Client: An aspartate in a loop of my target is ringed by hydrogen bonds from my nanobody's CDR2. The target is glycine cleavage system protein H from Bacteroidota: MYYTAENEWIEYNGHNAFVGICKIKLSGTNGIQNVTFCDVLSSLEQGAVIAIFHYSRSSVEVYMPVDGKIVEVNKKLLDNPSLIARSDLESTWIVKISPNAPYKREGLLQLHQYKALKKKSQGTIHG

The starting nanobody is: QVQLVETGGGLVQPGGSLRLSCTASGFTFNQYFMTWYRQAPGKQRELVAVISLSGSNTNYTDSVRGRFTISRDNTKNMVYLQMNSLKPEDTAVYYCNVFSRNSWGQGTQVTVSS

This is the structural model for those sequences.
């Protein structure tokens, strides 16, 4: 599993990958009201917004971790967006993507790199 | 350089309508969510509406849902906000924006008053 500086995680599964968010990205947020997904079949670059979680006074943007195509959105989040706060991997994935080949590693962090980055950046993890 | 220019604001009576327009440049417009924000005097800027890349997915803050409609034209690099059934509490400066950018236009003033 790899991570972004913006608190997304990516887990490769064959030709596809699942994308979700780390729980720290939801720190200081309360009462997720709904989610807006990107369009399925969109080809998006690293750093593009792929989903927005809406709160009463704020929002949290989820960013594309690598260049690729959106294959599927987790429609369970349309009915119950609070599922994103669970620890279960199935209930926490947001989109399934088909990464562009060859796979880019730029901007992806291994767990130890991610943890080291967050020690230096406390208080900026949620936007 | 990202540039965003909002137009279409004005003075309108309660129950009236306005259509805001935003011209965007300096980025690949059809690759980004577009948004409308508003800021009333003495308040923080708040999200009003959001639209996905193709326009097929939209969302709204609760106070405007059913009254406002966001749309976009990717051939003209424009985003719109149709505002119906306007209320005094909709009085604010309205801004369009693209996520992950700290570039803001001057906005357009909407005033709803008798």
């Amino acid at each position: 599993m790899y991570y972004t500086a913006e608190n997304e995680w990516i887990e490769y599964n064959g030709h596809n990958a699942f994308v979700g968010i780390c729980k720290i990205k939801l720190s200081g947020t309360n009462g997720i009201q709904n989610v807006t997904f990107c369009d399925v079949l969109s080809s998006l670059e690293q750093g593009a917004v792929i989903a927005i979680f809406h709160y009463s006074r704020s929002s949290v943007e989820v960013y594309m971790p690598v260049d690729g195509k959106i294959v599927e959105v987790n429609k369970k989040l349309l009915d119950n967006p609070s599922l994103i706060a669970r620890s279960d991997l199935e209930s926490t994935w947001i989109v399934k993507i088909s990464p562009n080949a060859p796979y880019k590693r730029e901007g992806l962090l291994q767990l130890h790199q991610y943890k080291a980055l967050k020690k230096k950046s406390q208080g900026t993890i949620h936007g | 350089q990202v540039q965003l220019v909002e137009t279409g604001g004005g003075l309108v009576q309660p129950g009236g309508s306005l259509r805001l327009s935003c011209t965007a440049s300096g980025f690949t417009f059809n690759q980004y969510f577009m948004t409308w924000y508003r800021q009333a005097p003495g308040k923080q800027r708040e999200l009003v509406a959001v639209i996905s890349l193709s326009g097929s997915n939209t969302n709204y803050t609760d106070s405007v849902r059913g009254r406002f409609t966001i749309s976009r034209d990717n051939t003209k690099n424009m985003v719109y906000l149709q505002m119906n059934s306007l209320k005094p509490e909709d009085t604010a400066v309205y801004y369009c924006n693209v996520f992950s950018r700290n570039s803001w236009g001057q906005g357009t003033q909407v005033t709803v008053s008798s």

Consultant: That is target Asp39, numbering each chain sequentially rather than by an antibody scheme. All structures and binding effects here are model predictions, and experiments might show otherwise.

Client: Take F33S with N57K. Binder Phe33, in CDR1, packs against target Phe37, Cys38, Val49, Ile50 and Ile52. Binder Asn57, in CDR2, hydrogen-bonds to target Asp39 and the Phe37 backbone. Is this a predicted improvement?

Consultant: No, a large regression, with no reliable pose. Serine probably leaves that hydrophobic patch uncovered, and lysine cannot copy an amide's bonding geometry.

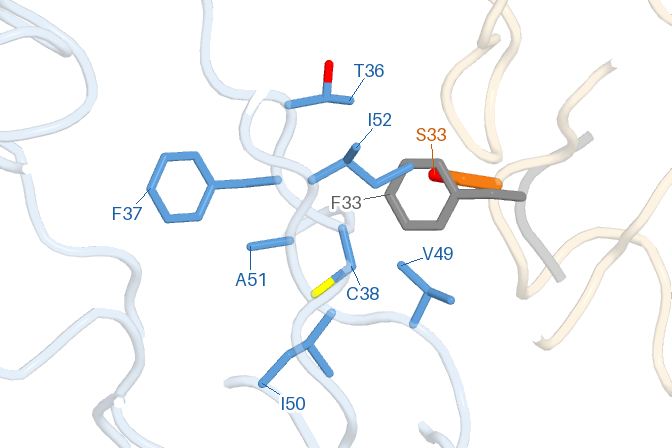
F33S beside target Phe37, Val49 and Ile52, with the old side chain gray, the new orange and target residues blue. Dashes in these pictures mark polar contacts in a single prediction; a bond that most other predictions lack is treated as absent in the text.

Client: F33M and N57Y replace the same residues. Is the mutant predicted to bind more strongly or more weakly?

Consultant: Much more weakly, and its placement is uncertain. Methionine is hydrophobic but lacks a flat ring, while tyrosine may be too bulky beside target Asp39.

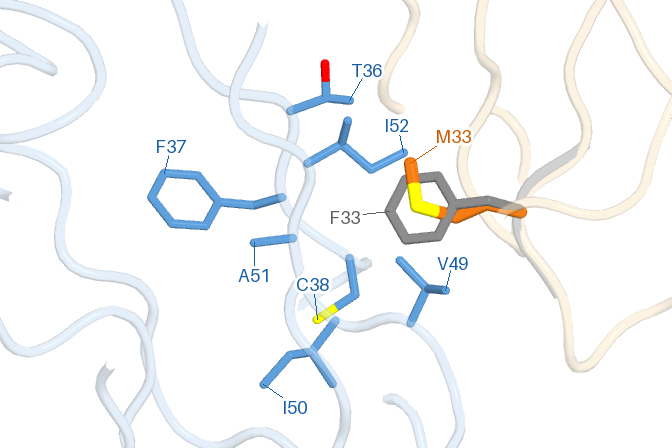
F33M, overlaid on the earlier pose, near target Phe37, Cys38 and Ile52.

Client: Now F33M, S52Q and S100Y. Binder Ser52, in CDR2, hydrogen-bonds to target Asp39, and Ser100, in CDR3, to target Tyr63. What happens to the modelled bound state?

Consultant: It is destabilised, with no dependable pose. Both serines give way to larger residues, so crowding could compound the loss of the ring.

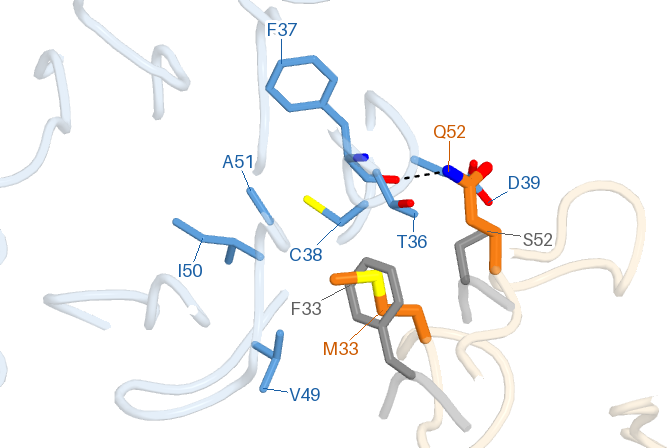
F33M and S52Q near target Phe37, Asp39 and Val49.

Client: What about F33N, L53Y and F99V? Binder Leu53 grazes target Asp39, Ser42 and Leu44, while Phe99 rests against target Val49, Ile52 and Glu61. Does predicted binding improve?

Consultant: No, it falls sharply, and the binder finds no settled position. Polar asparagine seems ill suited to Phe33's hydrophobic patch, though the other substitutions may contribute.

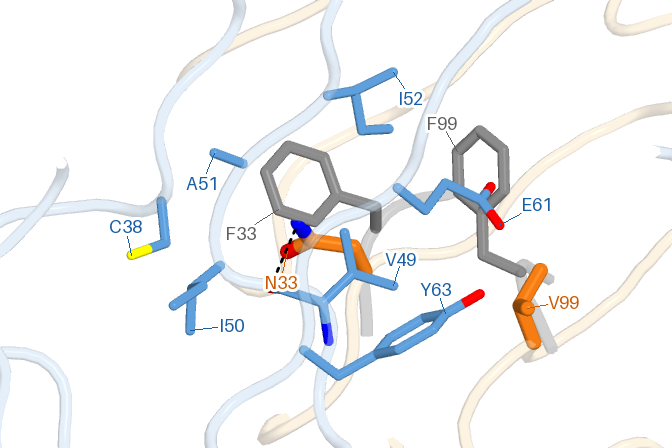
F33N and F99V near target Val49, Ile52 and Glu61.

Client: Consider S52R, S56Y and N59D in CDR2. Both serines hydrogen-bond to target Asp39; binder Asn59 bonds to target Thr36 and lies against His54. Stronger or weaker in the predictions?

Consultant: Weaker, without a trustworthy pose. Arginine could pair with Asp39 in principle, but it and tyrosine may not fit where serines do. The starting design remains the running best.

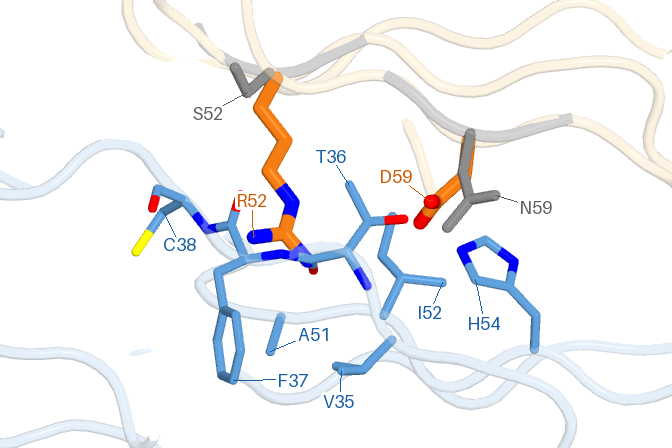
N59D and S52R, overlaid on the earlier pose, near target Thr36, Phe37 and His54.

Client: Next are T58K, F99A and S100R. Binder Thr58 has no lasting target contact, Phe99 covers target Val49, Ile52 and Glu61, and Ser100 bonds to target Tyr63. How is the modelled complex affected?

Consultant: It is greatly stabilised, making this the running best. Binder Arg100 forms a salt bridge with target Glu6, hydrogen-bonds to the Gly47 backbone and packs against Gly47 and Tyr63, while its own backbone bonds to Glu61. Binder Ala99 retains only Val49, Lys58 makes no steady contact, and Asn59 leaves target His54. Arginine's reach and charge plausibly suit this acidic area, with alanine perhaps making room.

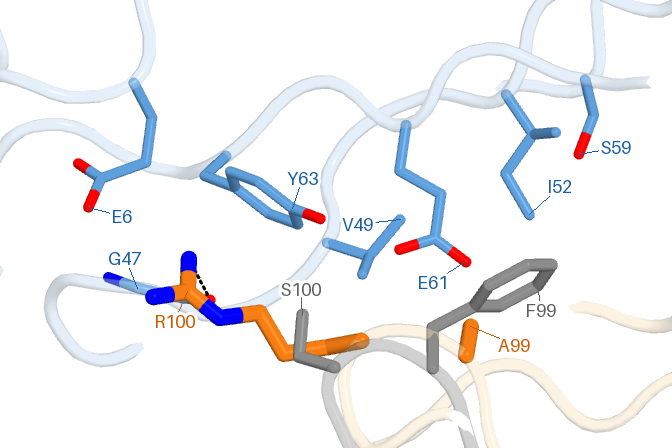
S100R and F99A near target Glu6, Gly47, Glu61 and Tyr63.

Client: On that design, take F33H and N57F. Binder Phe33 now also touches target Thr36, and Asn57 bonds to target Asp39 and the Phe37 and Cys38 backbones. Is improvement predicted?

Consultant: No, a steep decline, with no convincing pose. Histidine keeps a ring but is more polar, and phenylalanine's side chain cannot supply Asn57's hydrogen bonds. Either could matter.

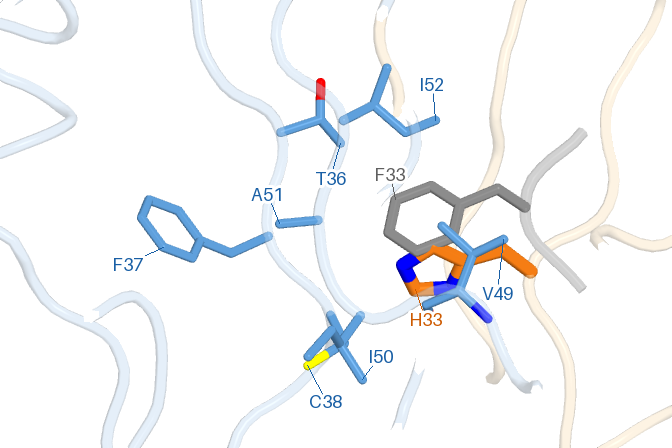
F33H near target Phe37, Val49 and Ile52.

Client: And Q31K with L53R? Binder Gln31, in CDR1, brushes target Ser43, Leu44 and Glu45; Leu53 brushes target Asp39 and Leu44. Should I expect a stronger binder than the running best, or a weaker one?

Consultant: A stronger one is predicted, so both substitutions carry forward. Binder Arg53 packs against target Leu44, while Lys31 just skims Glu45. Positive charge near acidic residues may help, although no salt bridge appears there.

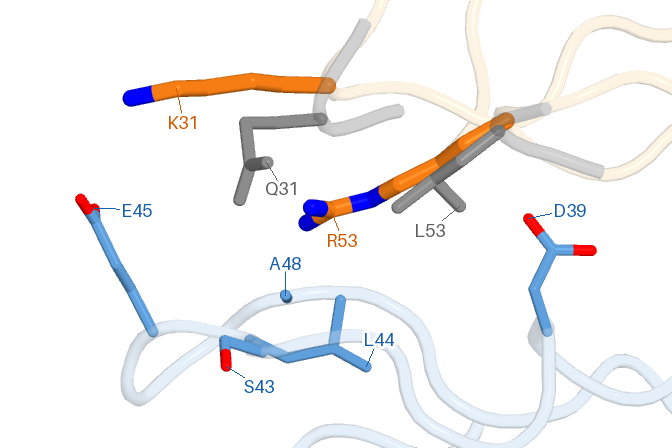
L53R and Q31K near target Asp39, Leu44 and Glu45.

Client: Now S52N, A99N and R100I. Binder Ser52 bonds to target Asp39, and Ala99 lightly touches target Val49, Ile52 and Glu61. Arg100 here engages target Gly47, Glu61 and Tyr63. What is the impact on the computed bound state?

Consultant: It is heavily destabilised, leaving the pose unresolved. Isoleucine lacks arginine's reach and side-chain hydrogen bonds, and the asparagines may crowd their neighbours.

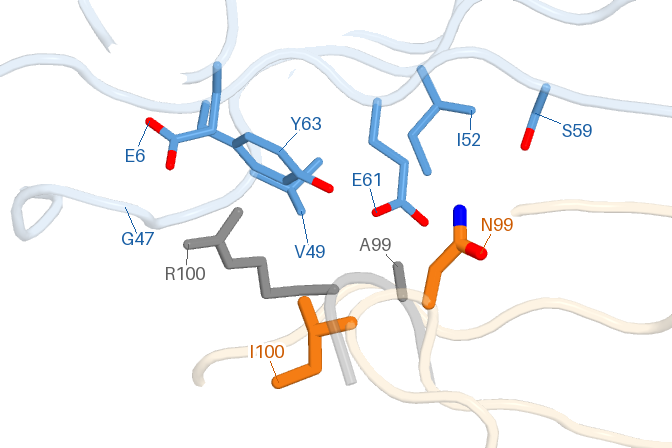
A99N and R100I, overlaid on the earlier pose, near target Gly47, Val49 and Tyr63.

Client: Take F33I, R53S and S54K. Binder Phe33 covers its hydrophobic patch, Arg53 leans on target Leu44, and Ser54 bonds to target Asp39 through both backbone and side chain. Does the prediction improve?

Consultant: No, it worsens greatly, and no pose is secure. Branched isoleucine may not reproduce the ring's fit, and lysine sacrifices Ser54's short hydroxyl bond despite its complementary charge.

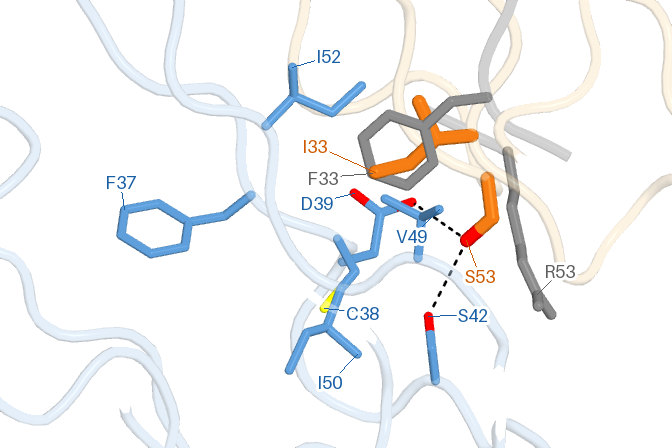
F33I and R53S near target Phe37, Asp39 and Val49.

Client: A99F and R100S restore the original CDR3, replacing Ala99's light contact around target Val49 and Arg100's hold on target Gly47, Glu61 and Tyr63. Is predicted binding stronger or weaker?

Consultant: Far weaker, with no credible pose. Binder Lys58 is still present, suggesting that the earlier gain depends on the CDR3 pair, though alanine's and arginine's shares remain unseparated.

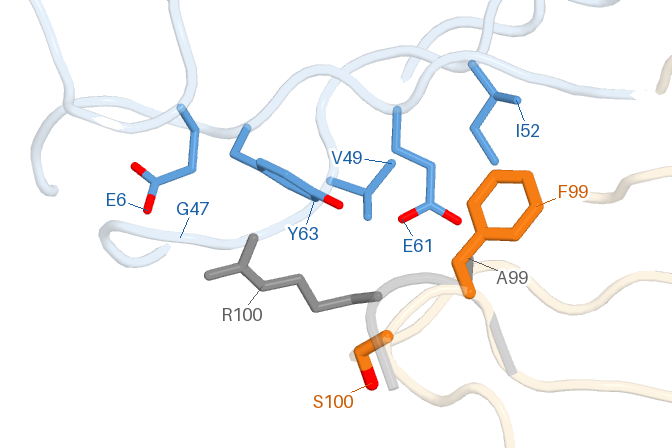
R100S and A99F, overlaid on the earlier pose, near target Glu6, Val49 and Tyr63.

Client: What of K31Y, F33V and V50A? Binder Lys31 skims target Glu45, Phe33 sits on its patch, and Val50, in CDR2, packs against target Thr36 and His54. How does the modelled complex respond?

Consultant: It is markedly destabilised, and the binder's position is unclear. Shrinking two neighbouring hydrophobic side chains probably leaves a gap over the target's strands.

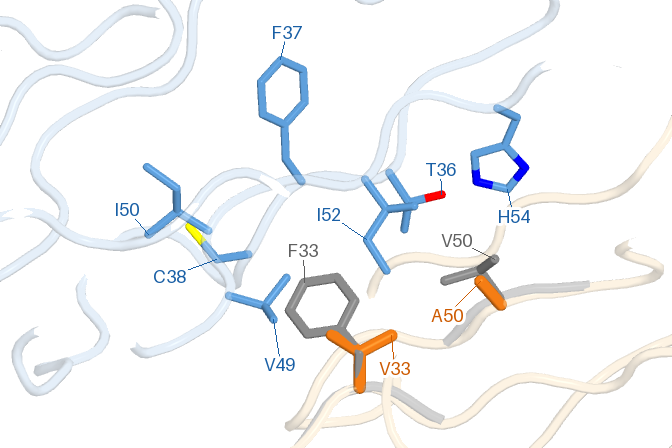
F33V and V50A, overlaid on the earlier pose, near target Thr36, Ile52 and His54.

Client: S54K, S56A and N57M all replace binder residues bonded to target Asp39, with Asn57 also holding the target's Phe37 and Cys38 backbones. Is that an expected improvement?

Consultant: No, a large predicted regression, without a firm pose. Removing these short polar side chains together probably dismantles too much of the network around Asp39.

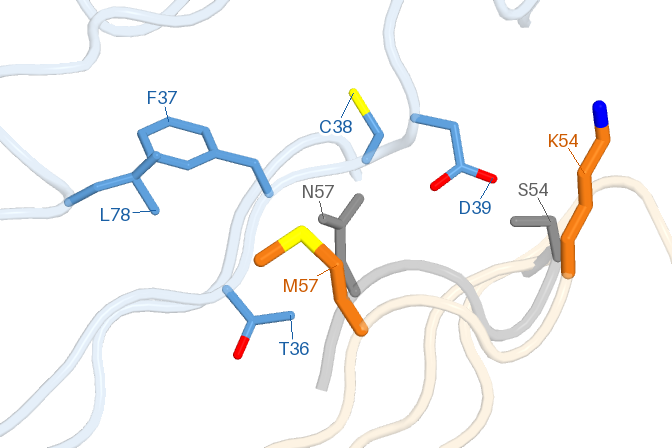
N57M and S54K near target Phe37, Cys38 and Asp39.

Client: Consider F33V, S52V and N57D, replacing the binder's ring over target Val49 and Ile52 and two of its partners for target Asp39. Stronger or weaker, as modelled?

Consultant: Much weaker, again lacking a reliable pose. Aspartate has asparagine's shape, but its side chain cannot normally donate hydrogen bonds and could repel Asp39. The valines may also fit poorly.

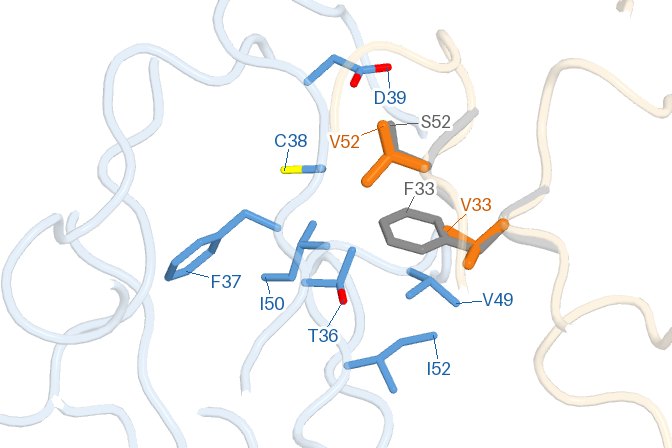
F33V and S52V, overlaid on the earlier pose, near target Phe37, Asp39 and Ile52.

Client: Then Y32R, S52A and R53L. Binder Tyr32, in CDR1, has no steady target contact, Ser52 bonds to target Asp39, and Arg53 rests on target Leu44. What becomes of the predicted bound state?

Consultant: It is stabilised, and all three carry forward. Binder Ala52 grazes target Thr36, Phe37 and Asp39; Leu53 packs against target Cys38 and bonds to Asp39 through its backbone; Arg32 has no lasting contact. Binder Lys31 gains a bond to the target's Ser43 backbone, while Phe33 and Ala99 settle against target Ile50 and Val49, respectively.

However, binder Ser56 and Asn57 release Asp39, and Asn57 also loses the Cys38 backbone. Closer packing may outweigh those lost bonds, but no single substitution can take the credit.

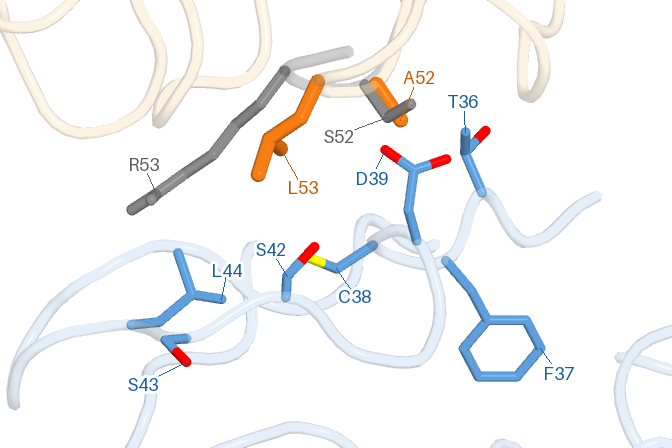
R53L and S52A near target Phe37, Cys38 and Asp39.

Client: Which design is best overall?

Consultant: That last mutant, which has a confidently modelled interface and is predicted to bind far better than the start. It carries Q31K, Y32R, S52A, T58K, F99A and S100R: QVQLVETGGGLVQPGGSLRLSCTASGFTFNKRFMTWYRQAPGKQRELVAVIALSGSNKNYTDSVRGRFTISRDNTKNMVYLQMNSLKPEDTAVYYCNVARRNSWGQGTQVTVSS

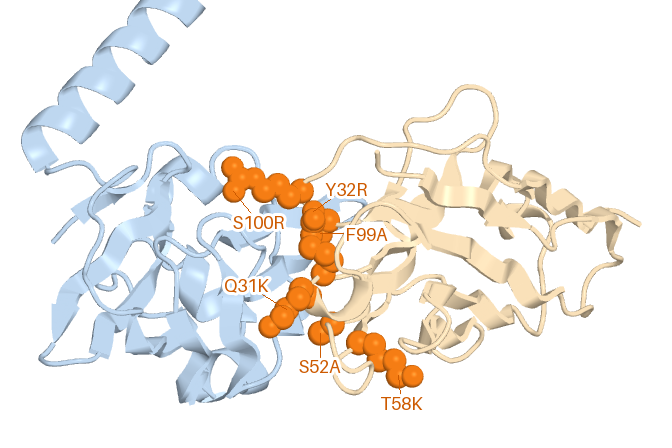
The final complex, with the target pale blue, the binder pale orange and side chains differing from the start as orange spheres.

Client: So what does this target want from a binder?

Consultant: The predictions favor phenylalanine at binder position 33, over the hydrophobic patch around target Phe37, Val49 and Ile52, with binder Val50 alongside. They favor small Ala99 beside long, positive Arg100, which reaches target Glu6, Gly47 and Tyr63.

In CDR2, they favor short polar side chains: Ser54 for target Asp39, Asn57 for the target's Phe37 backbone, and Asn59 for target Thr36. Binder position 52 seems to need smallness more than a hydroxyl, while 53 accepts leucine or arginine. Lys31 at the edge bonds to the target's Ser43 backbone, and the framework's Glu46 and Leu47 add contacts around target Arg57.

The predictions argue against enlarging binder residue 52, restoring the original CDR3, or replacing Phe33, Ser54 or Asn57. Every mutant making such a change fares worse, although each carries other substitutions too, so these warnings remain inferences.